# Designing a helical minibinder against an S1 motif protein

The site on this S1 motif domain-containing protein from Acidimicrobiales poses a mixed chemical problem. Proline, isoleucine and aromatic side chains lie among lysines, arginines and glutamates, many of them on loops, so a binder must cover nonpolar surface while accommodating both kinds of charge.

Target sequence: MVEGTVVRVDKDEVLLDIGYKSEGVIPPRELPIRNGVDPSEIFAVGEKIEAVVLQREDKEGRLVLSKKRAQYERAWGGNRGDQRG

Starting binder, 69 residues: SPSPKELLMDLMALYEIAQNVIKKVKDKKIAKKFRKELEKRFKKGMEEDLEKGIDSLQKLIIKARKAAN

The predicted pose of the binder on its target:
């Protein structure tokens, strides 16, 4: 679980500044947004949001993050028994 | 066609987002109305129809952002 500040909201993805040197991307599949809603109506630049790390590096060295899984893992993830971050 | 698990993940994430947006609403009476409406829509989505709940929360977030502006 990481906290980041929204630095850009694109049509398809949201970019977070997660501190230090790290930049995170939430790809469209990992946003809790249905078709027909622009991510800019749900997220705003400067907002602090929490997300979970799915992958340490994409091809550009960014963390791949998930917004939809963050709450699910907090609520239902306890049965997995493995918390690595 | 998204699974019920994926729909639940979407709904829960929107619930958190809505809570955070509502915190930015300056008028405390208006913010309280948004919080009551949020709980109502979330409960209805969980109990009745996840897809309609997701749509309902998205609409509430958009309204709450305008009120926070």
């Amino acid at each position: 679980m990481v906290e980041g500040t929204v630095v850009r909201v694109d049509k398809d993805e949201v970019l977070l500044d997660i501190g230090y040197k790290s930049e995170g991307v939430i790809p469209p599949r990992e946003l809790p947004i249905r078709n027909g809603v622009d991510p800019s109506e749900i997220f705003a630049v400067g907002e602090k949001i929490e997300a979970v790390v799915l992958q340490r590096e994409d091809k550009e060295g960014r963390l791949v993050l998930s917004k939809k899984r963050a709450q699910y893992e907090r609520a239902w993830g306890g049965n997995r028994g493995d918390q690595r971050g | 066609s998204p699974s019920p698990k994926e729909l639940l993940m979407d709904l829960m994430a929107l619930y958190e987002i809505a809570q955070n947006v509502i915190k930015k609403v300056k008028d405390k009476k208006i913010a309280k109305k948004f919080r009551k409406e949020l709980e109502k829509r979330f409960k209805k989505g969980m109990e009745e129809d996840l897809e309609k709940g997701i749509d309902s929360l998205q609409k509430l977030i958009i309204k709450a952002r305008k009120a926070a502006n």

Every structure and effect on binding here comes from computational prediction, with nothing measured. Each candidate is built from and compared with the parent sequence, the best design at that point. All changes are in the binder.

## 1. Ala13Glu + Lys24Ala

Ala13Glu + Lys24Ala is predicted to bind worse and is dropped. On helix 1, Glu13 keeps alanine's contacts with target Pro32 and Lys67 and adds a salt bridge to that lysine. Ala24, however, gives up the salt bridge to target Glu47, and binder Leu8 and Met9 lose some contacts. The new charge pair may not repay these losses, though neither change is tested alone.

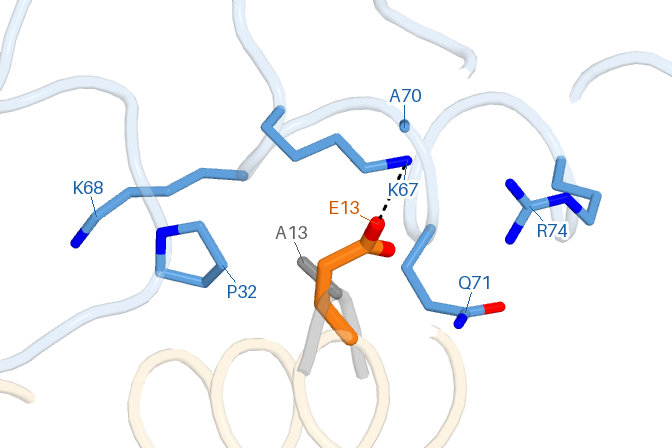
Ala13Glu near target Pro32 and Lys67, with the old side chain gray, the new one orange and target residues blue. In every panel, a dashed line is a polar contact in that particular model; the text follows the consensus of the predictions, so the two can differ.

## 2. Asp10Trp

With Asp10Trp, predicted affinity is lower, so the parent sequence stays. On helix 1, Asp10 touches target Pro32 and pairs with target Lys68. Tryptophan instead lies against target Arg34 and Lys68, while binder Met9 and Ala13 lose contacts. The bulky ring may displace the helix, outweighing new salt bridges from helix 3 to target Arg34.

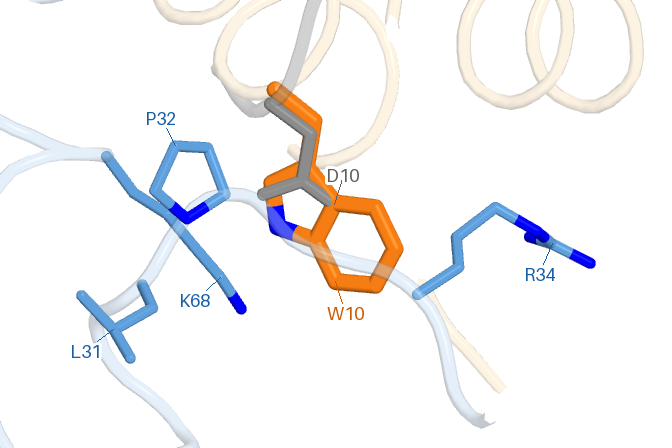
Asp10Trp beside target Pro32, Arg34 and Lys68.

## 3. Met9Arg + Ile17Met

Met9Arg + Ile17Met is strongly disfavored by the calculation and discarded. In the parent sequence, Met9 rests against target Lys68, Arg69 and Tyr72, and Ile17 against target Ile42, Phe43 and Lys67. The candidate has no reliable placement, so charge repulsion at position 9 and a poorer fit at 17 remain conjectures.

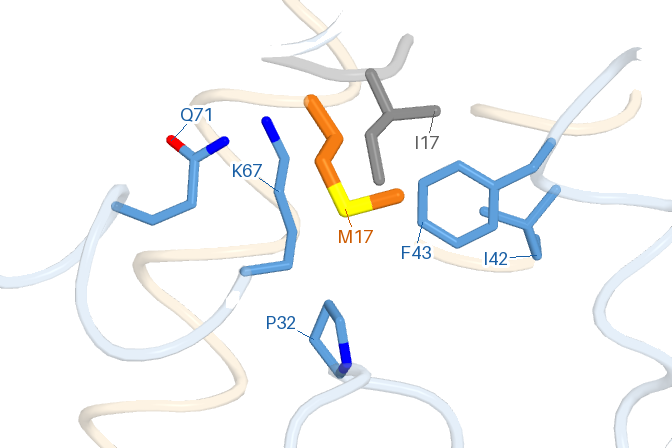
Ile17Met with target Ile42, Phe43 and Lys67.

## 4. Gln58Phe

Gln58Phe is expected to hurt greatly and is not kept. On helix 3, Gln58 hydrogen-bonds to the backbone of target Arg34 while touching target Val37 and Ile42. Phenylalanine cannot make that bond and needs more room, either of which could explain why no convincing complex emerges.

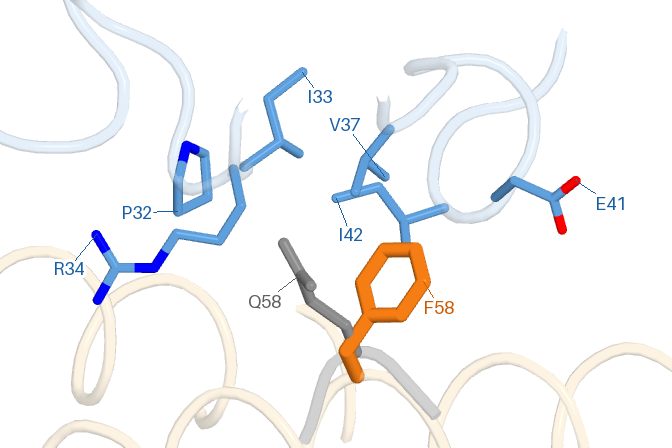
Gln58Phe among target Arg34, Val37 and Ile42.

## 5. Leu14Lys + Gln58Leu

Predicted affinity is far lower for Leu14Lys + Gln58Leu, which is set aside. Lysine puts a charge where Leu14 covers target Pro32, and leucine at 58 cannot hydrogen-bond to the target backbone. Both are plausible costs, but the new arrangement is too uncertain to inspect.

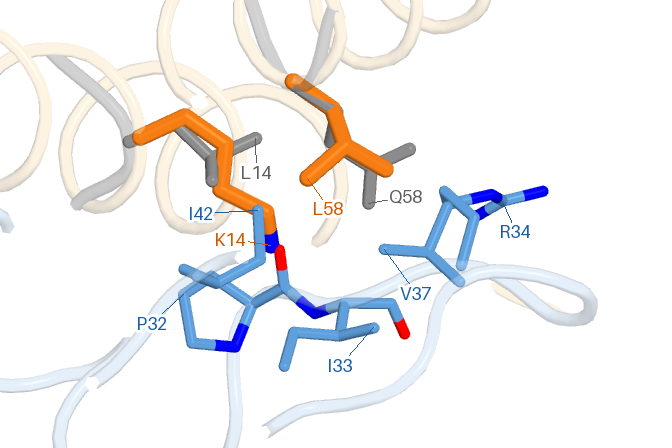
Gln58Leu and Leu14Lys overlaid on the parent sequence's pose, near target Pro32, Arg34 and Ile42.

## 6. Val21Ile + Arg65Ala

The modelled interface deteriorates sharply with Val21Ile + Arg65Ala, and neither change is kept. Val21 only grazes target Glu47. Arg65, on helix 3, forms a salt bridge with that glutamate, leans on target Phe43 and hydrogen-bonds to the backbone of target Ile42. Losing arginine seems the likelier cause, although there is no dependable pose to check.

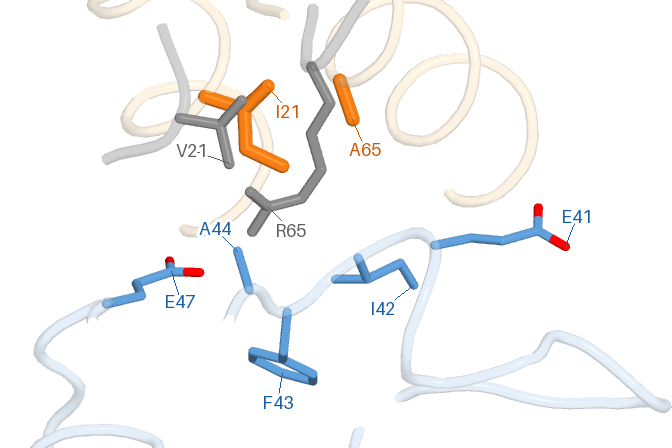
Arg65Ala and Val21Ile near target Ile42, Phe43 and Glu47.

## 7. Met12Asn + Ala13Tyr + Gln58Ser

Met12Asn + Ala13Tyr + Gln58Ser is predicted to bind far worse and is rejected. Its placement is unresolved. Asparagine may forfeit Met12's contacts with target Gln71, Ala75 and Trp76, tyrosine may crowd target Pro32 and Lys67, and serine may be too short to replace glutamine's hydrogen bond.

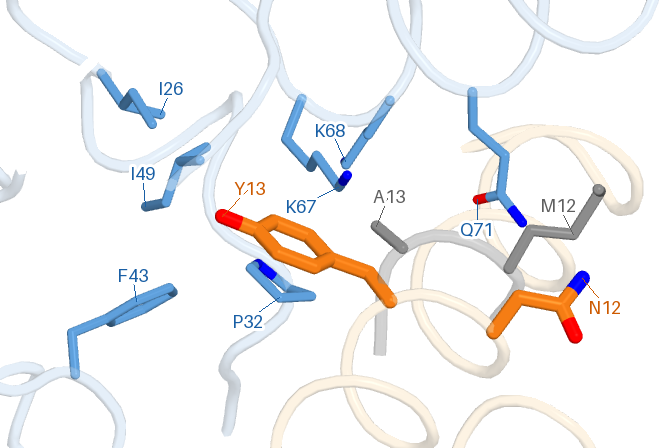
Ala13Tyr and Met12Asn with target Pro32, Lys67 and Gln71.

## 8. Leu7Phe + Glu16Leu

The calculation disfavors Leu7Phe + Glu16Leu, leaving the parent sequence in place. On helix 1, Phe7 makes fuller contact with target Arg34 than leucine does. Leu16 still touches target Gln71 and removes a like charge near target Glu50, but loses the salt bridge to target Lys67. That bridge may matter more than either apparent gain.

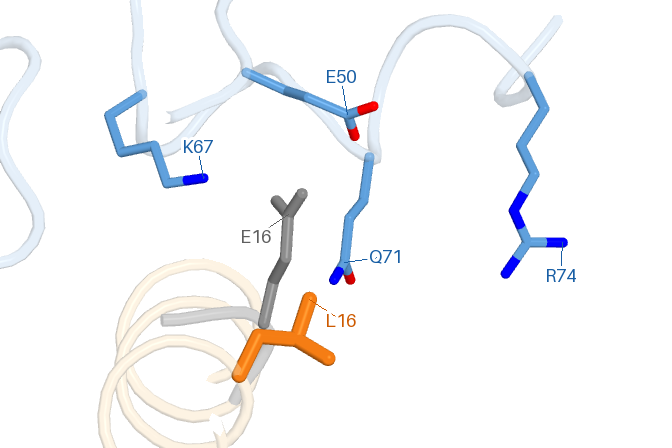
Glu16Leu near target Glu50, Lys67 and Gln71.

## 9. Met9Lys + Glu16Tyr + Val21Thr

For Met9Lys + Glu16Tyr + Val21Thr, predicted affinity is much lower, and the candidate is dropped. Its contacts cannot be assigned with confidence. Lys9 would bring positive charge toward target Lys68 and Arg69, and Tyr16 cannot form the salt bridge to target Lys67. The role of the peripheral Thr21 is unclear.

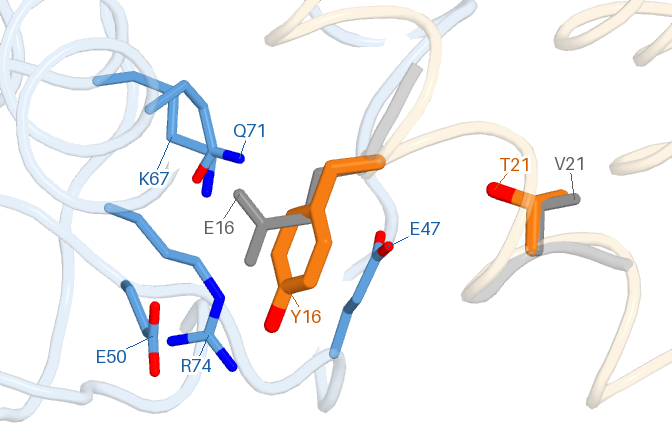
Glu16Tyr and Val21Thr with target Glu47, Glu50 and Lys67.

## 10. Leu7Tyr + Met12Lys + Ile17Ala

Leu7Tyr + Met12Lys + Ile17Ala is expected to hurt severely and goes no further. Tyr7 settles against target Arg34, but Lys12 loses methionine's contacts with target Ala75 and Trp76, and Ala17 scarcely reaches target Ile42 and Phe43. Lost nonpolar coverage probably outweighs the hydrogen bonds that helix 3 gains.

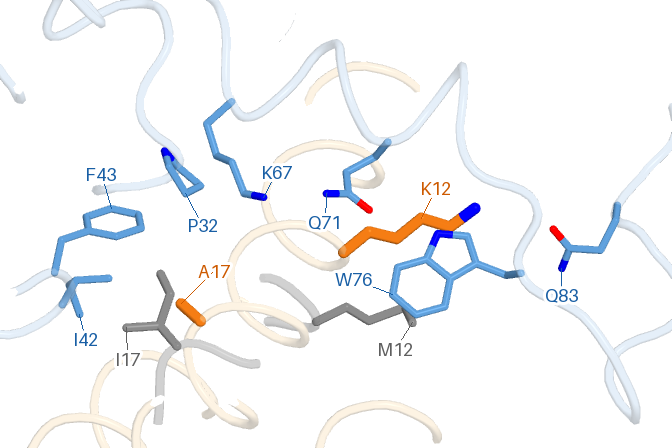
Met12Lys and Ile17Ala near target Ile42, Phe43, Gln71 and Trp76.

## 11. Glu16Asp

Glu16Asp is predicted to bind better and enters the parent sequence. Like glutamate, aspartate pairs with target Lys67, touches target Gln71 and sits near target Glu50, so the contacts do not explain the gain. A shorter acid might sacrifice less flexibility in forming the same bridge.

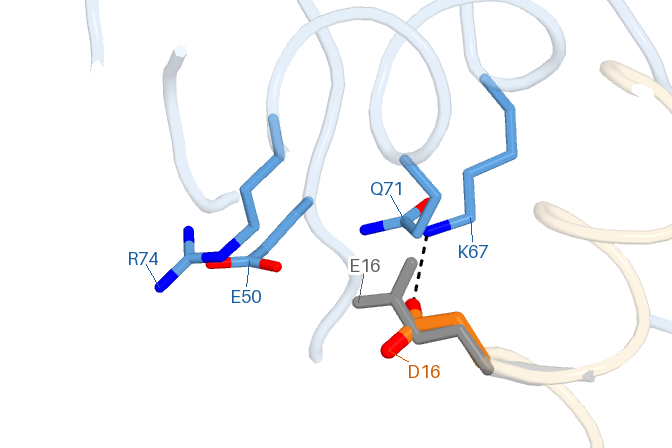
Glu16Asp beside target Glu50, Lys67 and Gln71.

## 12. Asp10Asn + Ala64Val

The modelled interface improves with Asp10Asn + Ala64Val, and both changes carry forward. Asn10 stays on target Pro32 but gives up the salt bridges that Asp10 makes to target Arg34 and Lys68 in the parent sequence. Binder Asp55 now pairs with that arginine, perhaps compensating. Neither alanine nor valine at 64 consistently touches the target, so any contribution there is presumably indirect.

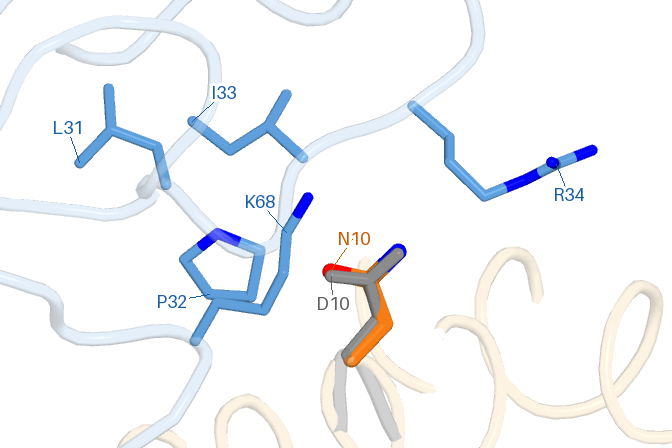
Asp10Asn with target Pro32, Arg34 and Lys68.

## 13. Lys52Asp

Lys52Asp leaves predicted affinity about the same and is not adopted. Neither side chain at this helix 3 position engages the target steadily, which probably explains why reversing the charge matters so little.

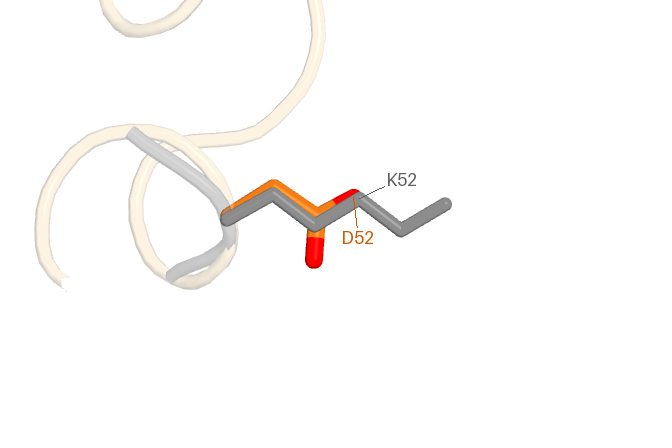
Lys52Asp, with no target residue near enough to draw.

## 14. Met9Gln

Met9Gln is essentially neutral in the calculation, and methionine stays. Glutamine keeps the contacts with target Lys68 and Tyr72 while losing target Arg69. An uncharged side chain of similar length appears sufficient here.

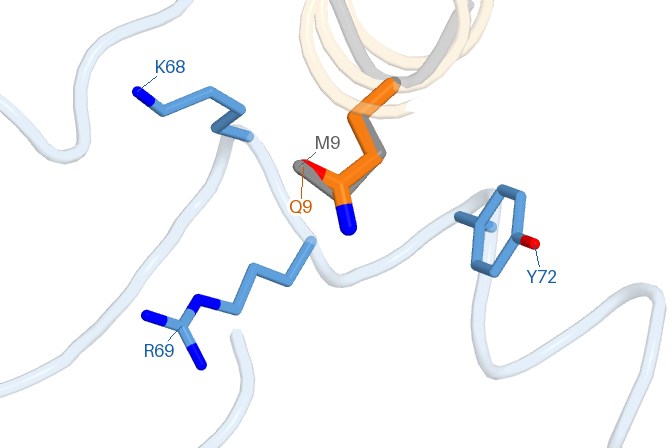
Met9Gln against target Lys68, Arg69 and Tyr72.

## 15. Glu6Asp + Asp16Phe + Ile54Arg

Glu6Asp + Asp16Phe + Ile54Arg is predicted to bind worse and is discarded. Asp6 preserves a salt bridge to target Lys68. Arg54 still touches target Arg34, though it brings like charges together, and Phe16 loses the bridge to target Lys67. That loss echoes candidate 8, but the blame may be shared.

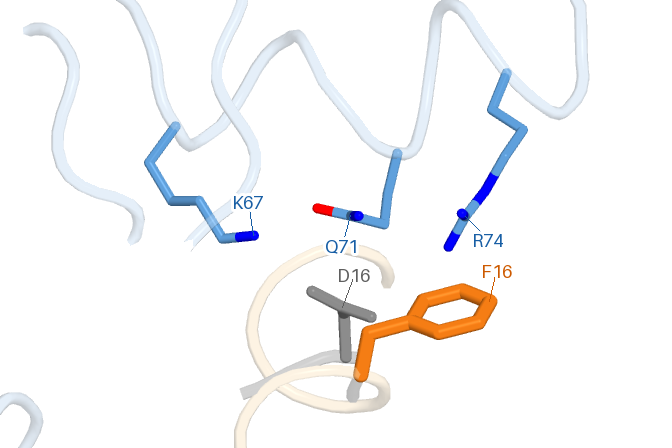
Asp16Phe near target Lys67, Gln71 and Arg74.

## 16. Asp16Glu

The reversal Asp16Glu lowers predicted affinity, so aspartate remains. Glutamate keeps the contacts with target Lys67 and Gln71 and even avoids target Glu50. The contacts again offer no explanation, but the result agrees with candidate 11.

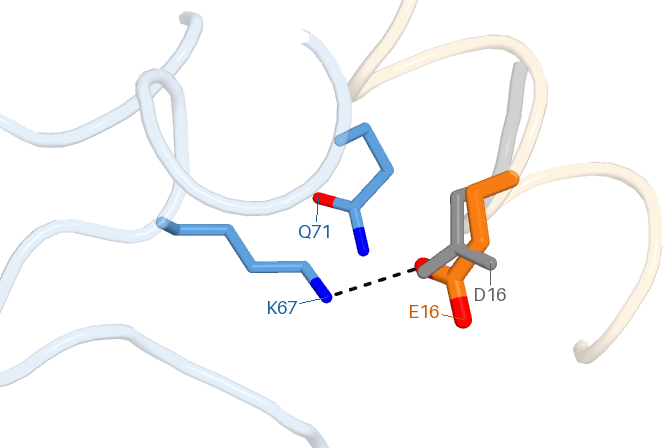
Asp16Glu beside target Lys67 and Gln71.

## 17. Asn10Ile + Arg41Leu + Ile54Val

Asn10Ile + Arg41Leu + Ile54Val is favored by the calculation and retained. Where Asn10 touches only target Pro32, Ile10 also reaches target Arg34 and Lys68, whose hydrocarbon stems may suit a nonpolar partner. Val54 keeps its contact with target Arg34, which gains binder Pro2 and Leu7 as neighbors but loses its bridge to binder Asp55. Leu41, on helix 2, makes no lasting target contact. Ile10 is a plausible contributor, though it is not tested alone.

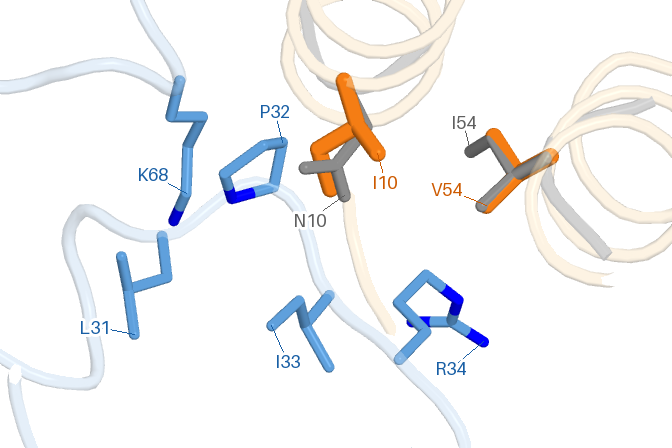
Asn10Ile and Ile54Val around target Pro32, Arg34 and Lys68.

## What this target wants from a binder

Candidate 17 is the best design and is predicted to bind far better than the start. It carries Asp10Ile + Glu16Asp + Arg41Leu + Ile54Val + Ala64Val.

Final sequence: SPSPKELLMILMALYDIAQNVIKKVKDKKIAKKFRKELEKLFKKGMEEDLEKGVDSLQKLIIKVRKAAN

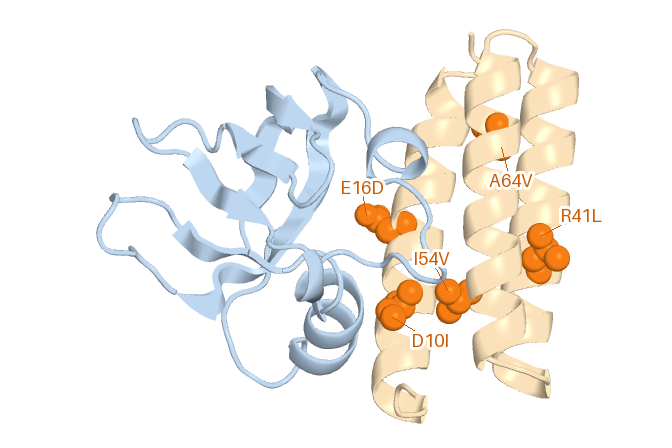
The final complex, with the target pale blue, the binder pale orange and side chains that differ from the start as orange spheres.

The predictions favor nonpolar coverage by helices 1 and 3, combined with specific polar contacts. Binder Ile10, Ala13 and Leu14 cover target Pro32, binder Ile17 and Ile61 meet target Ile42, and binder Met9 and Met12 rest on target Tyr72. Position 16 does best with a short acid facing target Lys67. Glutamine at 58 and arginine at 65 hydrogen-bond to the target backbone, while binder Lys24 and Arg65 pair with target Glu47. Position 10 accepts a medium-sized uncharged residue, and position 9 accepts methionine or glutamine.

The calculation disfavors tryptophan at 10 and, strongly, phenylalanine at 58. With less certainty, because the changes come in combination, it also argues against positive charge at 9, 12 or 14, an uncharged residue at 16, and trimming 17, 24 or 65 to alanine.